The binder covers a surface made of one helix and the loops around it on the target, an AlgX/AlgJ SGNH hydrolase-like domain-containing protein from a Verrucomicrobiota bacterium. All structures and binding outcomes here are computed, not measured in a laboratory.

Target sequence: MRRFCAVALLLSMQKISWAVDLSPAQQEFSADLAQKFQALEKSHTHTVAGIDGWLFLPSELRFLSVGEFWGKNAVRVSRATKPEDADPLPAIIDFHEQLKKRGIELLLVPVPPKAAIYPEKIVPQFNTGEDVAPFLHRFYDELRSRGVDVLDLSPIFLQHRDSERGDVFCKTDTHWSGYGCVLAAERIAEKVREKLKVQATQDSYSTEWQQIEITGDLAQLLPSNSAKPGSKKIQVRNVSEKSGSGKIQSDSNSPLLLLGDSYTLVFHDFYAERAGLLDQLTNELGFAPDLIGTRGSGATAVRVSLYRRTLKDPNYLSKKRVVVWCFSAREFSEADLWSKVPVSK

Starting minibinder, 91 residues: MKVKLTADDIEEIIEELAEKYNLTEKQEEEMREILKNFLNGEDGSDEFEEDSELSDNILVVILKYTDTSLEDALEDLEESWDRKVERKLYQ

A model of the two together, with the target as the first chain:
Amino acid sequence: MRRFCAVALLLSMQKISWAVDLSPAQQEFSADLAQKFQALEKSHTHTVAGIDGWLFLPSELRFLSVGEFWGKNAVRVSRATKPEDADPLPAIIDFHEQLKKRGIELLLVPVPPKAAIYPEKIVPQFNTGEDVAPFLHRFYDELRSRGVDVLDLSPIFLQHRDSERGDVFCKTDTHWSGYGCVLAAERIAEKVREKLKVQATQDSYSTEWQQIEITGDLAQLLPSNSAKPGSKKIQVRNVSEKSGSGKIQSDSNSPLLLLGDSYTLVFHDFYAERAGLLDQLTNELGFAPDLIGTRGSGATAVRVSLYRRTLKDPNYLSKKRVVVWCFSAREFSEADLWSKVPVSK
Amino acid sequence: MKVKLTADDIEEIIEELAEKYNLTEKQEEEMREILKNFLNGEDGSDEFEEDSELSDNILVVILKYTDTSLEDALEDLEESWDRKVERKLYQ
Repeated sequence: MRRFCAVALLLSMQKISWAVDLSPAQQEFSADLAQKFQALEKSHTHTVAGIDGWLFLPSELRFLSVGEFWGKNAVRVSRATKPEDADPLPAIIDFHEQLKKRGIELLLVPVPPKAAIYPEKIVPQFNTGEDVAPFLHRFYDELRSRGVDVLDLSPIFLQHRDSERGDVFCKTDTHWSGYGCVLAAERIAEKVREKLKVQATQDSYSTEWQQIEITGDLAQLLPSNSAKPGSKKIQVRNVSEKSGSGKIQSDSNSPLLLLGDSYTLVFHDFYAERAGLLDQLTNELGFAPDLIGTRGSGATAVRVSLYRRTLKDPNYLSKKRVVVWCFSAREFSEADLWSKVPVSK
Repeated sequence: MKVKLTADDIEEIIEELAEKYNLTEKQEEEMREILKNFLNGEDGSDEFEEDSELSDNILVVILKYTDTSLEDALEDLEESWDRKVERKLYQ
């Protein structure tokens, strides 16, 4: 009995070590998303409807379905134009090491796909509660093993996905909600205060929740022959100085650089004026970050922008202590370029 | 005071860069779509500075489709830009 059990256990351990196995439910979820993406690509559709008014971005469904997207697998699954630009890992490590040489700490803040937080809204039969982004979280472990500090927003978003303040993602838009932005900013600020070695902020800012109406970028991408949802009411949290009422501005002299895609812009540059990640971080920290944001890809272009700032101002990097690099996690497989970019000449 | 370039000037820069790097018609059109998006943006400026987000996105197209370094791509952009600036100053 014991000798027979020992042999069976050894064979089971070898199988586990050779296979990165998903549960049957995880496999079915991944396969369903892959099938949905393939159908959408064939029809040139730029948004996909789930249930209960939820819309999803096809590239985020693909990202969740491709499996491991780094290392040896990167060329196979990446949407990068060239094979040498497929792997996000060496590009992120290179950026981290360049910053570290200058005494600048990197905090990587990938924003999880909406379907990873609301999987039942795209695959209604999925009901196990299992993680549908296991390769994203394994990639976080790989980055951490290389010394890159990664903030995983999935636990806080899952915990609050059904809150009195509303959802953590917009139903008809690709971005997080105003509440999702607040939650992210609170966690980012905790990490930033630790890295800057500063105490809790002064109470120099006030906040006020406001209802706004948006249509959403996913709704605008629905085919012309489909019924389009109207405006949606969402909550955002406005931030104001207690002694003023103006829009908070990026501070080029800030020790904190916020770098990234439209997640760094929404509710500050569009849909609202005082409720974005810049505003929330200012409220949490007591000072405004510097901002390099783009409505495009957060993978490479923003690092090109950073490089050009250092050419214009040779003392630019000496002002920085922390870089928060915040962008959609789908970029890891869906960006068309993961290039190594110098931070300065 | 920096000299700003118009959309027509930027179209010429795009043509010069596409020719220099032997970009396909589709790849060159990708640069033109970038310009169109900036012209149609909410802040709709029709004049541009060399160190703008527009220029950064044009550089990324070169990096995406060629083996050129960022430093060399930037030098080529700057040379093309400077020729347009000189044309304006001598009018």

The target helix presents A301, V304, S305, Y307, R308, L311 and K312, while nearby loops supply K82, T294, R295, D336 and L337. The binder meets them mainly with helices 3 and 4. Each candidate is built from the best design so far, called the template, and compared with it.

## Candidate 1

Does N57Q + L74M strengthen the binder's hold on the target?

Yes, it strengthens predicted binding. On binder helix 3, N57 only grazes target A301, whereas the longer Q57 hydrogen-bonds to target T294. On helix 4, L74 rests against target R308, and the flexible M74 extends that packing to Y307 and L311. Either substitution could explain the gain, and both enter the template.

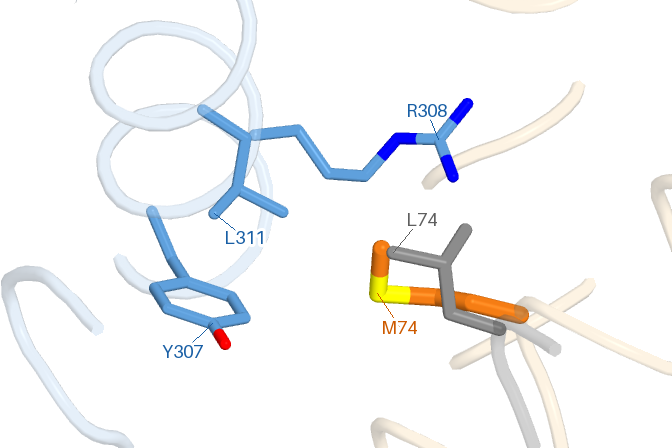
L74M beside target Y307, R308 and L311, with the old side chain gray, the new one orange and target residues blue. The close-ups each come from a single predicted structure, whose polar contacts are dashed; a bond that most other predictions lack is treated as absent in the text.

## Candidate 2

Is binding lost with D43I + L59Y + L70P?

Yes, predicted binding declines sharply. Binder L70 packs against target V304 and Y307, but P70 only skims a neighboring loop. Proline also lacks a backbone NH and may disturb helix 4. Binder position 59 shifts from target R308 to V304, and loop position 43 loses a faint contact with target R295. The template stays.

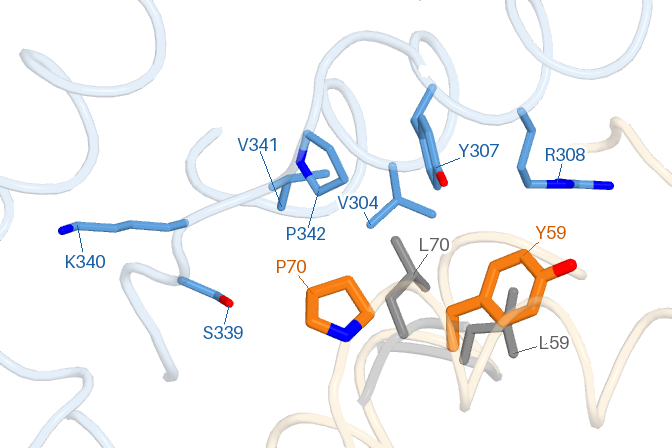
L70P and L59Y near target V304, Y307, R308 and P342.

## Candidate 3

Is the L59Y + L70V version a better binder than the template?

No, they are predicted to be on par, so neither substitution is kept. Binder V70 retains target V304 and Y307 and adds P342, while Y59 again lies against V304. Since L59Y is tolerated here, the previous decline probably comes from L70P, D43I or both.

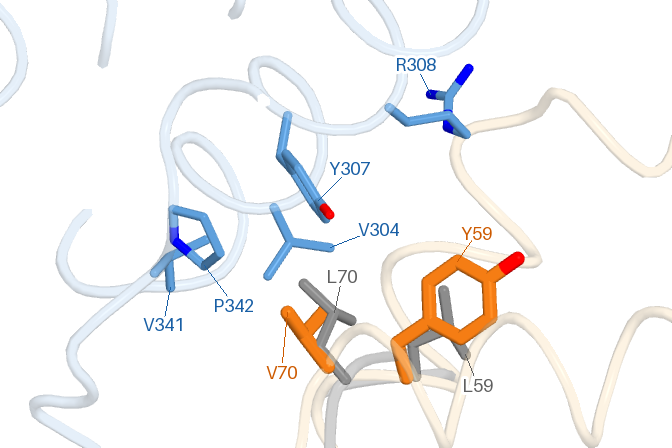
L70V and L59Y near target V304, Y307, R308 and P342.

## Candidate 4

Does binding rise after K64Y + T66E?

No, computed binding falls steeply. In the template, binder K64 forms a salt bridge with target D336 and packs against T81 and L337, while binder T66 makes a backbone hydrogen bond to target K82. The candidate cannot be placed reliably on the target, so its contacts are unknown. Losing the positive charge beside D336 is a plausible cause, though T66E may contribute. Both are dropped.

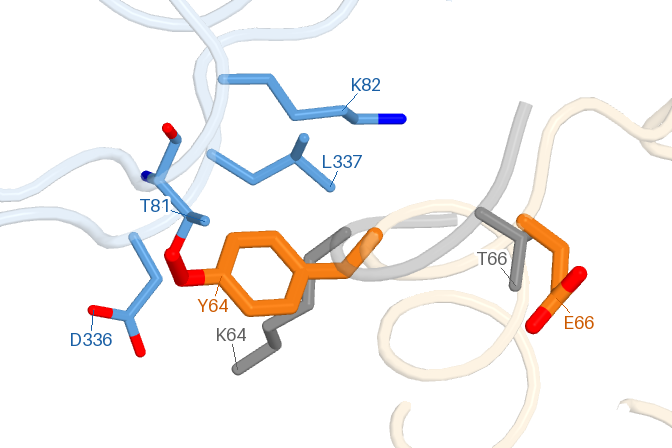
K64Y and T66E with target T81, K82, D336 and L337.

## Candidate 5

Does G41A + D56A + M74N tighten the binder's grip?

Yes, modelled binding is stronger. Binder D56 hydrogen-bonds to target S305 and pairs with R308. A56 gives up those polar links and sits against V304 and S305, where a small, helix-favoring side chain may fit more easily. Binder N74 trades packing against target Y307 and L311 for a hydrogen bond to R308, and binder A41 just brushes target R295.

Elsewhere, binder E50 gains a salt bridge to target K312, and binder E53 a hydrogen bond to the backbone of target R295. The credit cannot be divided, and all three substitutions join the template.

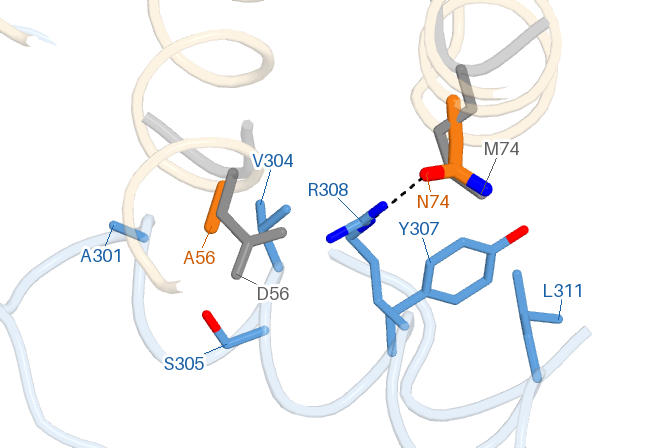
D56A and M74N against target V304, S305, Y307, R308 and L311.

## Candidate 6

Is binding lost with S55Y + E71I?

No, it is predicted to be preserved. Binder I71 cannot keep the salt bridge from E71 to target K345, but binder Y55 leans on target R308, which serine hardly reaches. The effects may cancel, or both may be small. The template is unchanged.

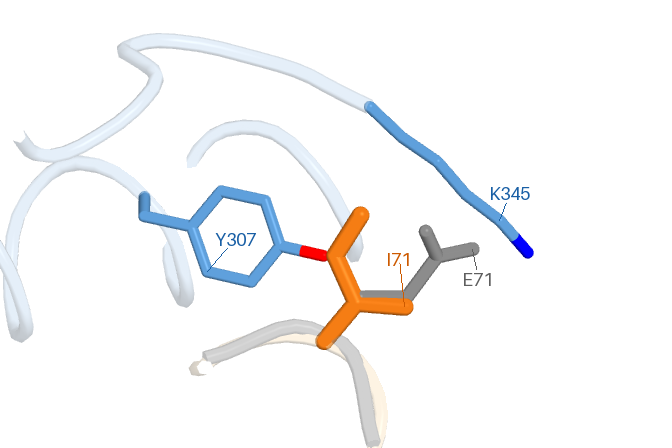
E71I beside target Y307 and K345.

## Candidate 7

Does F38M + E71Q make a better binder than the template?

No, the two are comparable in the prediction, and the template stands. Binder position 38 loses a marginal contact with target R295, and binder Q71 only grazes target Y307 and K345. Two candidates now give up the K345 salt bridge at no evident cost, suggesting that it is dispensable.

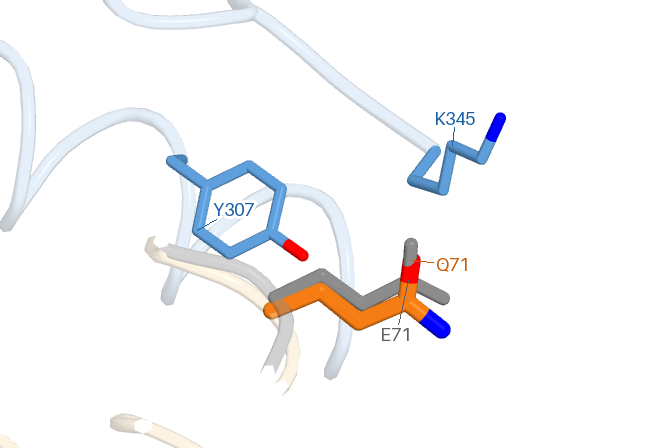
E71Q beside target Y307 and K345.

## Candidate 8

Does binding rise after S55E + L59F + L63E?

No, predicted binding falls a long way. Binder E55 gains a salt bridge to target R308, but binder E50 loses both its links to that arginine. Binder F59 stays against target V304. Binder E63 keeps the backbone hydrogen bond to target K82, packs against L337 and hydrogen-bonds to S339. Placing a charge against nonpolar L337, or displacing E50, may cost more than the new contacts return. Nothing is carried forward.

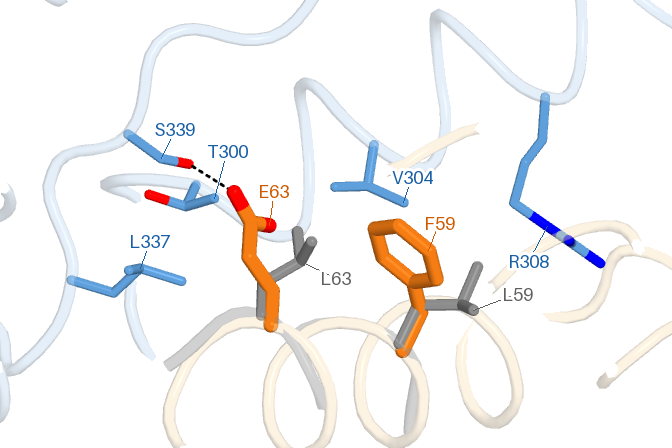
L63E and L59F among target V304, R308, L337 and S339.

## Candidate 9

Does K64V + T66W + D67Y strengthen the binder's hold?

No, binding is predicted to be much weaker, and the template stays. No trustworthy arrangement of the complex emerges. In the template, binder K64 pairs with target D336, while binder T66 and D67 hold target K82 by a backbone hydrogen bond and a salt bridge, respectively. The uncharged replacements can form neither salt bridge, which may explain the drop.

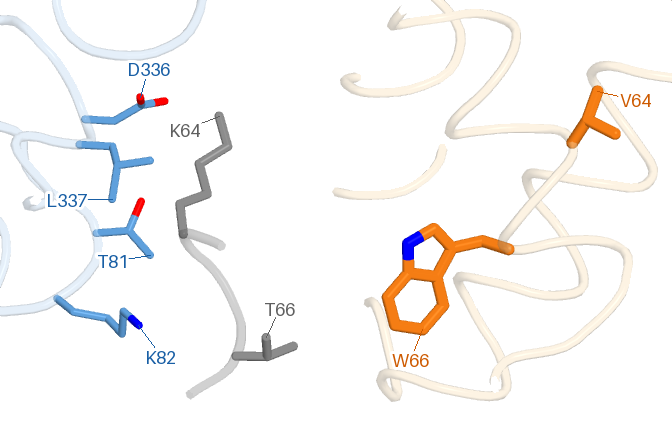
K64V and T66W laid onto the template's pose, with target T81, K82, D336 and L337.

## Candidate 10

Is binding lost with E53D + L63M + L70V?

No, computed binding is preserved. Binder D53 keeps the hydrogen bonds to target T294 and the R295 backbone but loses the R295 salt bridge. Binder M63 adds packing against target V304 and L337, while binder V70 keeps target V304 and P342 and releases Y307. Each substitution conserves its side chain's character, which may be why the set is tolerated. None is adopted.

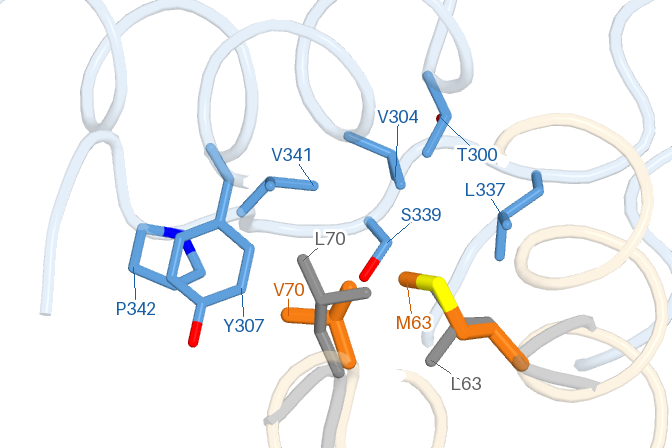
L63M and L70V near target V304, Y307, L337 and P342.

## Candidate 11

Is the A56Y + K64Y + L70V version a better binder than the template?

No, it is predicted to be a far poorer one and is set aside. Binder Y64 still packs against target D336 and L337 and hydrogen-bonds to the D336 backbone, but the salt bridge is gone. Binder Y56 leaves target S305 and spreads across T300, A301 and V304. Binder V70, tolerated twice before, now exchanges its usual partners for target V341, suggesting that the tyrosines shift how the binder sits.

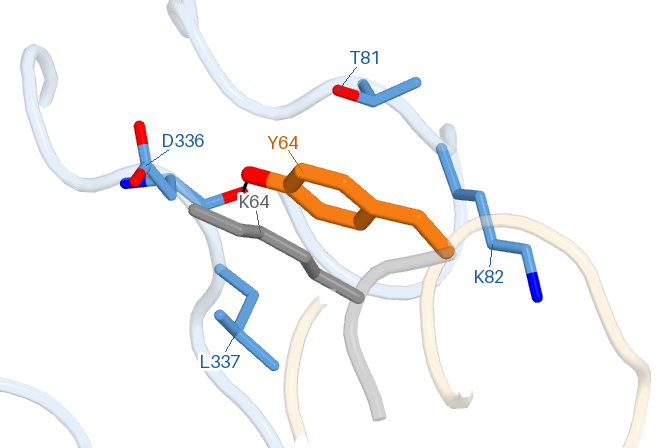
K64Y beside target T81, K82, D336 and L337.

## Candidate 12

Does binding go up after E50L + A56M + D67A?

No, modelled binding drops heavily. Binder L50 keeps the backbone hydrogen bond to target R308 but loses the salt bridges to R308 and K312, and binder A67 loses the one to target K82. The larger binder M56 touches target A301 in place of S305. Lost charge pairing is a likely cause, possibly compounded by bulk at position 56. The template is retained.

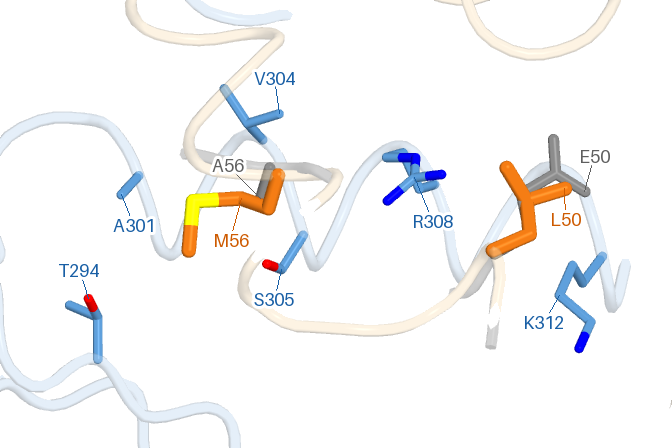
A56M and E50L near target A301, V304, S305, R308 and K312.

## Candidate 13

Does E50D + Q57H + N74Y strengthen binding?

No, predicted binding gets weaker, so the template stays. Binder D50 keeps the links to target R308 and K312, and binder H57 keeps the hydrogen bond to target T294 while adding packing against A301. Binder Y74 packs against target R308 and L311 but loses the R308 hydrogen bond. That loss may matter, though the contacts do not clearly explain the result.

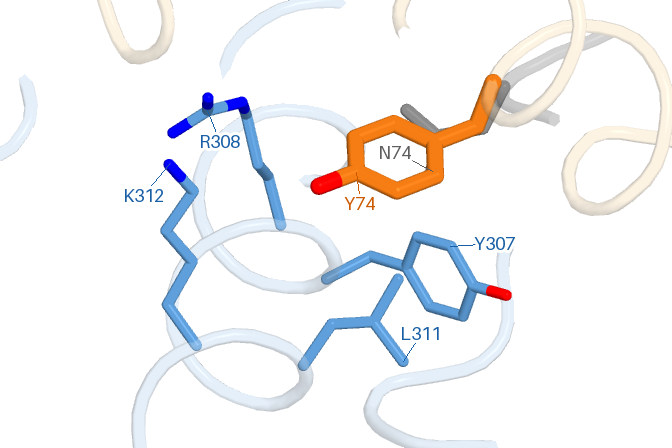
N74Y beside target Y307, R308, L311 and K312.

## Candidate 14

Is binding lost with E42M + N74E?

No, it is expected to hold level. Binder position 42 loses its packing against target F270. Binder E74 replaces the hydrogen bond to target R308 with a salt bridge and also lies against Y307 and L311, so either polar partner seems acceptable to that arginine. Neither substitution is kept.

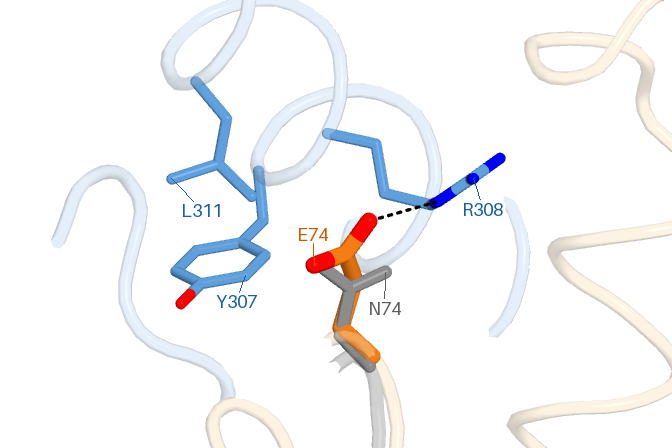
N74E beside target Y307, R308 and L311.

## What the target wants

The best design is candidate 5, which carries G41A + D56A + N57Q + L74N relative to the start. It is predicted to bind far better than the starting design, with a confidently modelled interface.

Final sequence: MKVKLTADDIEEIIEELAEKYNLTEKQEEEMREILKNFLNAEDGSDEFEEDSELSAQILVVILKYTDTSLEDANEDLEESWDRKVERKLYQ

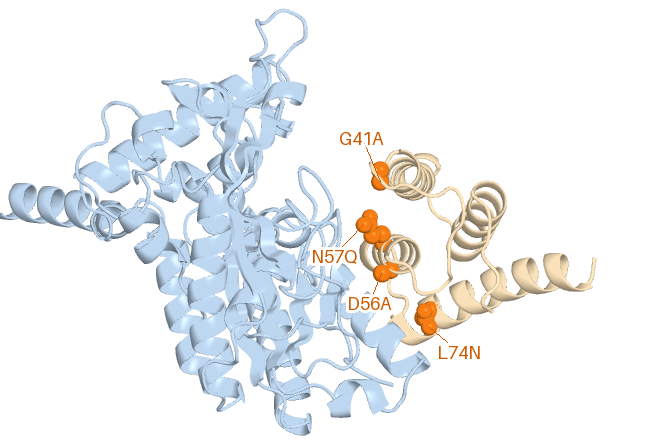
The whole final complex, with the target pale blue, the binder pale orange and side chains that differ from the start as orange spheres.

Because substitutions always come in groups here, the preference at each position is an inference. The predictions favor complementary charges: binder K64 against target D336, binder D67 against target K82, and an acidic residue at binder position 50 against target R308 and K312. They also favor hydrogen bonds to target T294 from an acidic residue at binder position 53 and glutamine at 57.

Around target V304, they favor a small alanine at binder position 56 and hydrophobic side chains nearby: leucine or tyrosine at 59, leucine or methionine at 63, and leucine or valine at 70. Asparagine or glutamate at binder position 74 suits target R308, while binder position 71 is permissive.

On these predictions, the things to avoid in the binder are removing the charges at 50, 64 or 67, adding bulk at 56, placing an acid at 63 or proline at 70, and, less certainly, tyrosine at 74.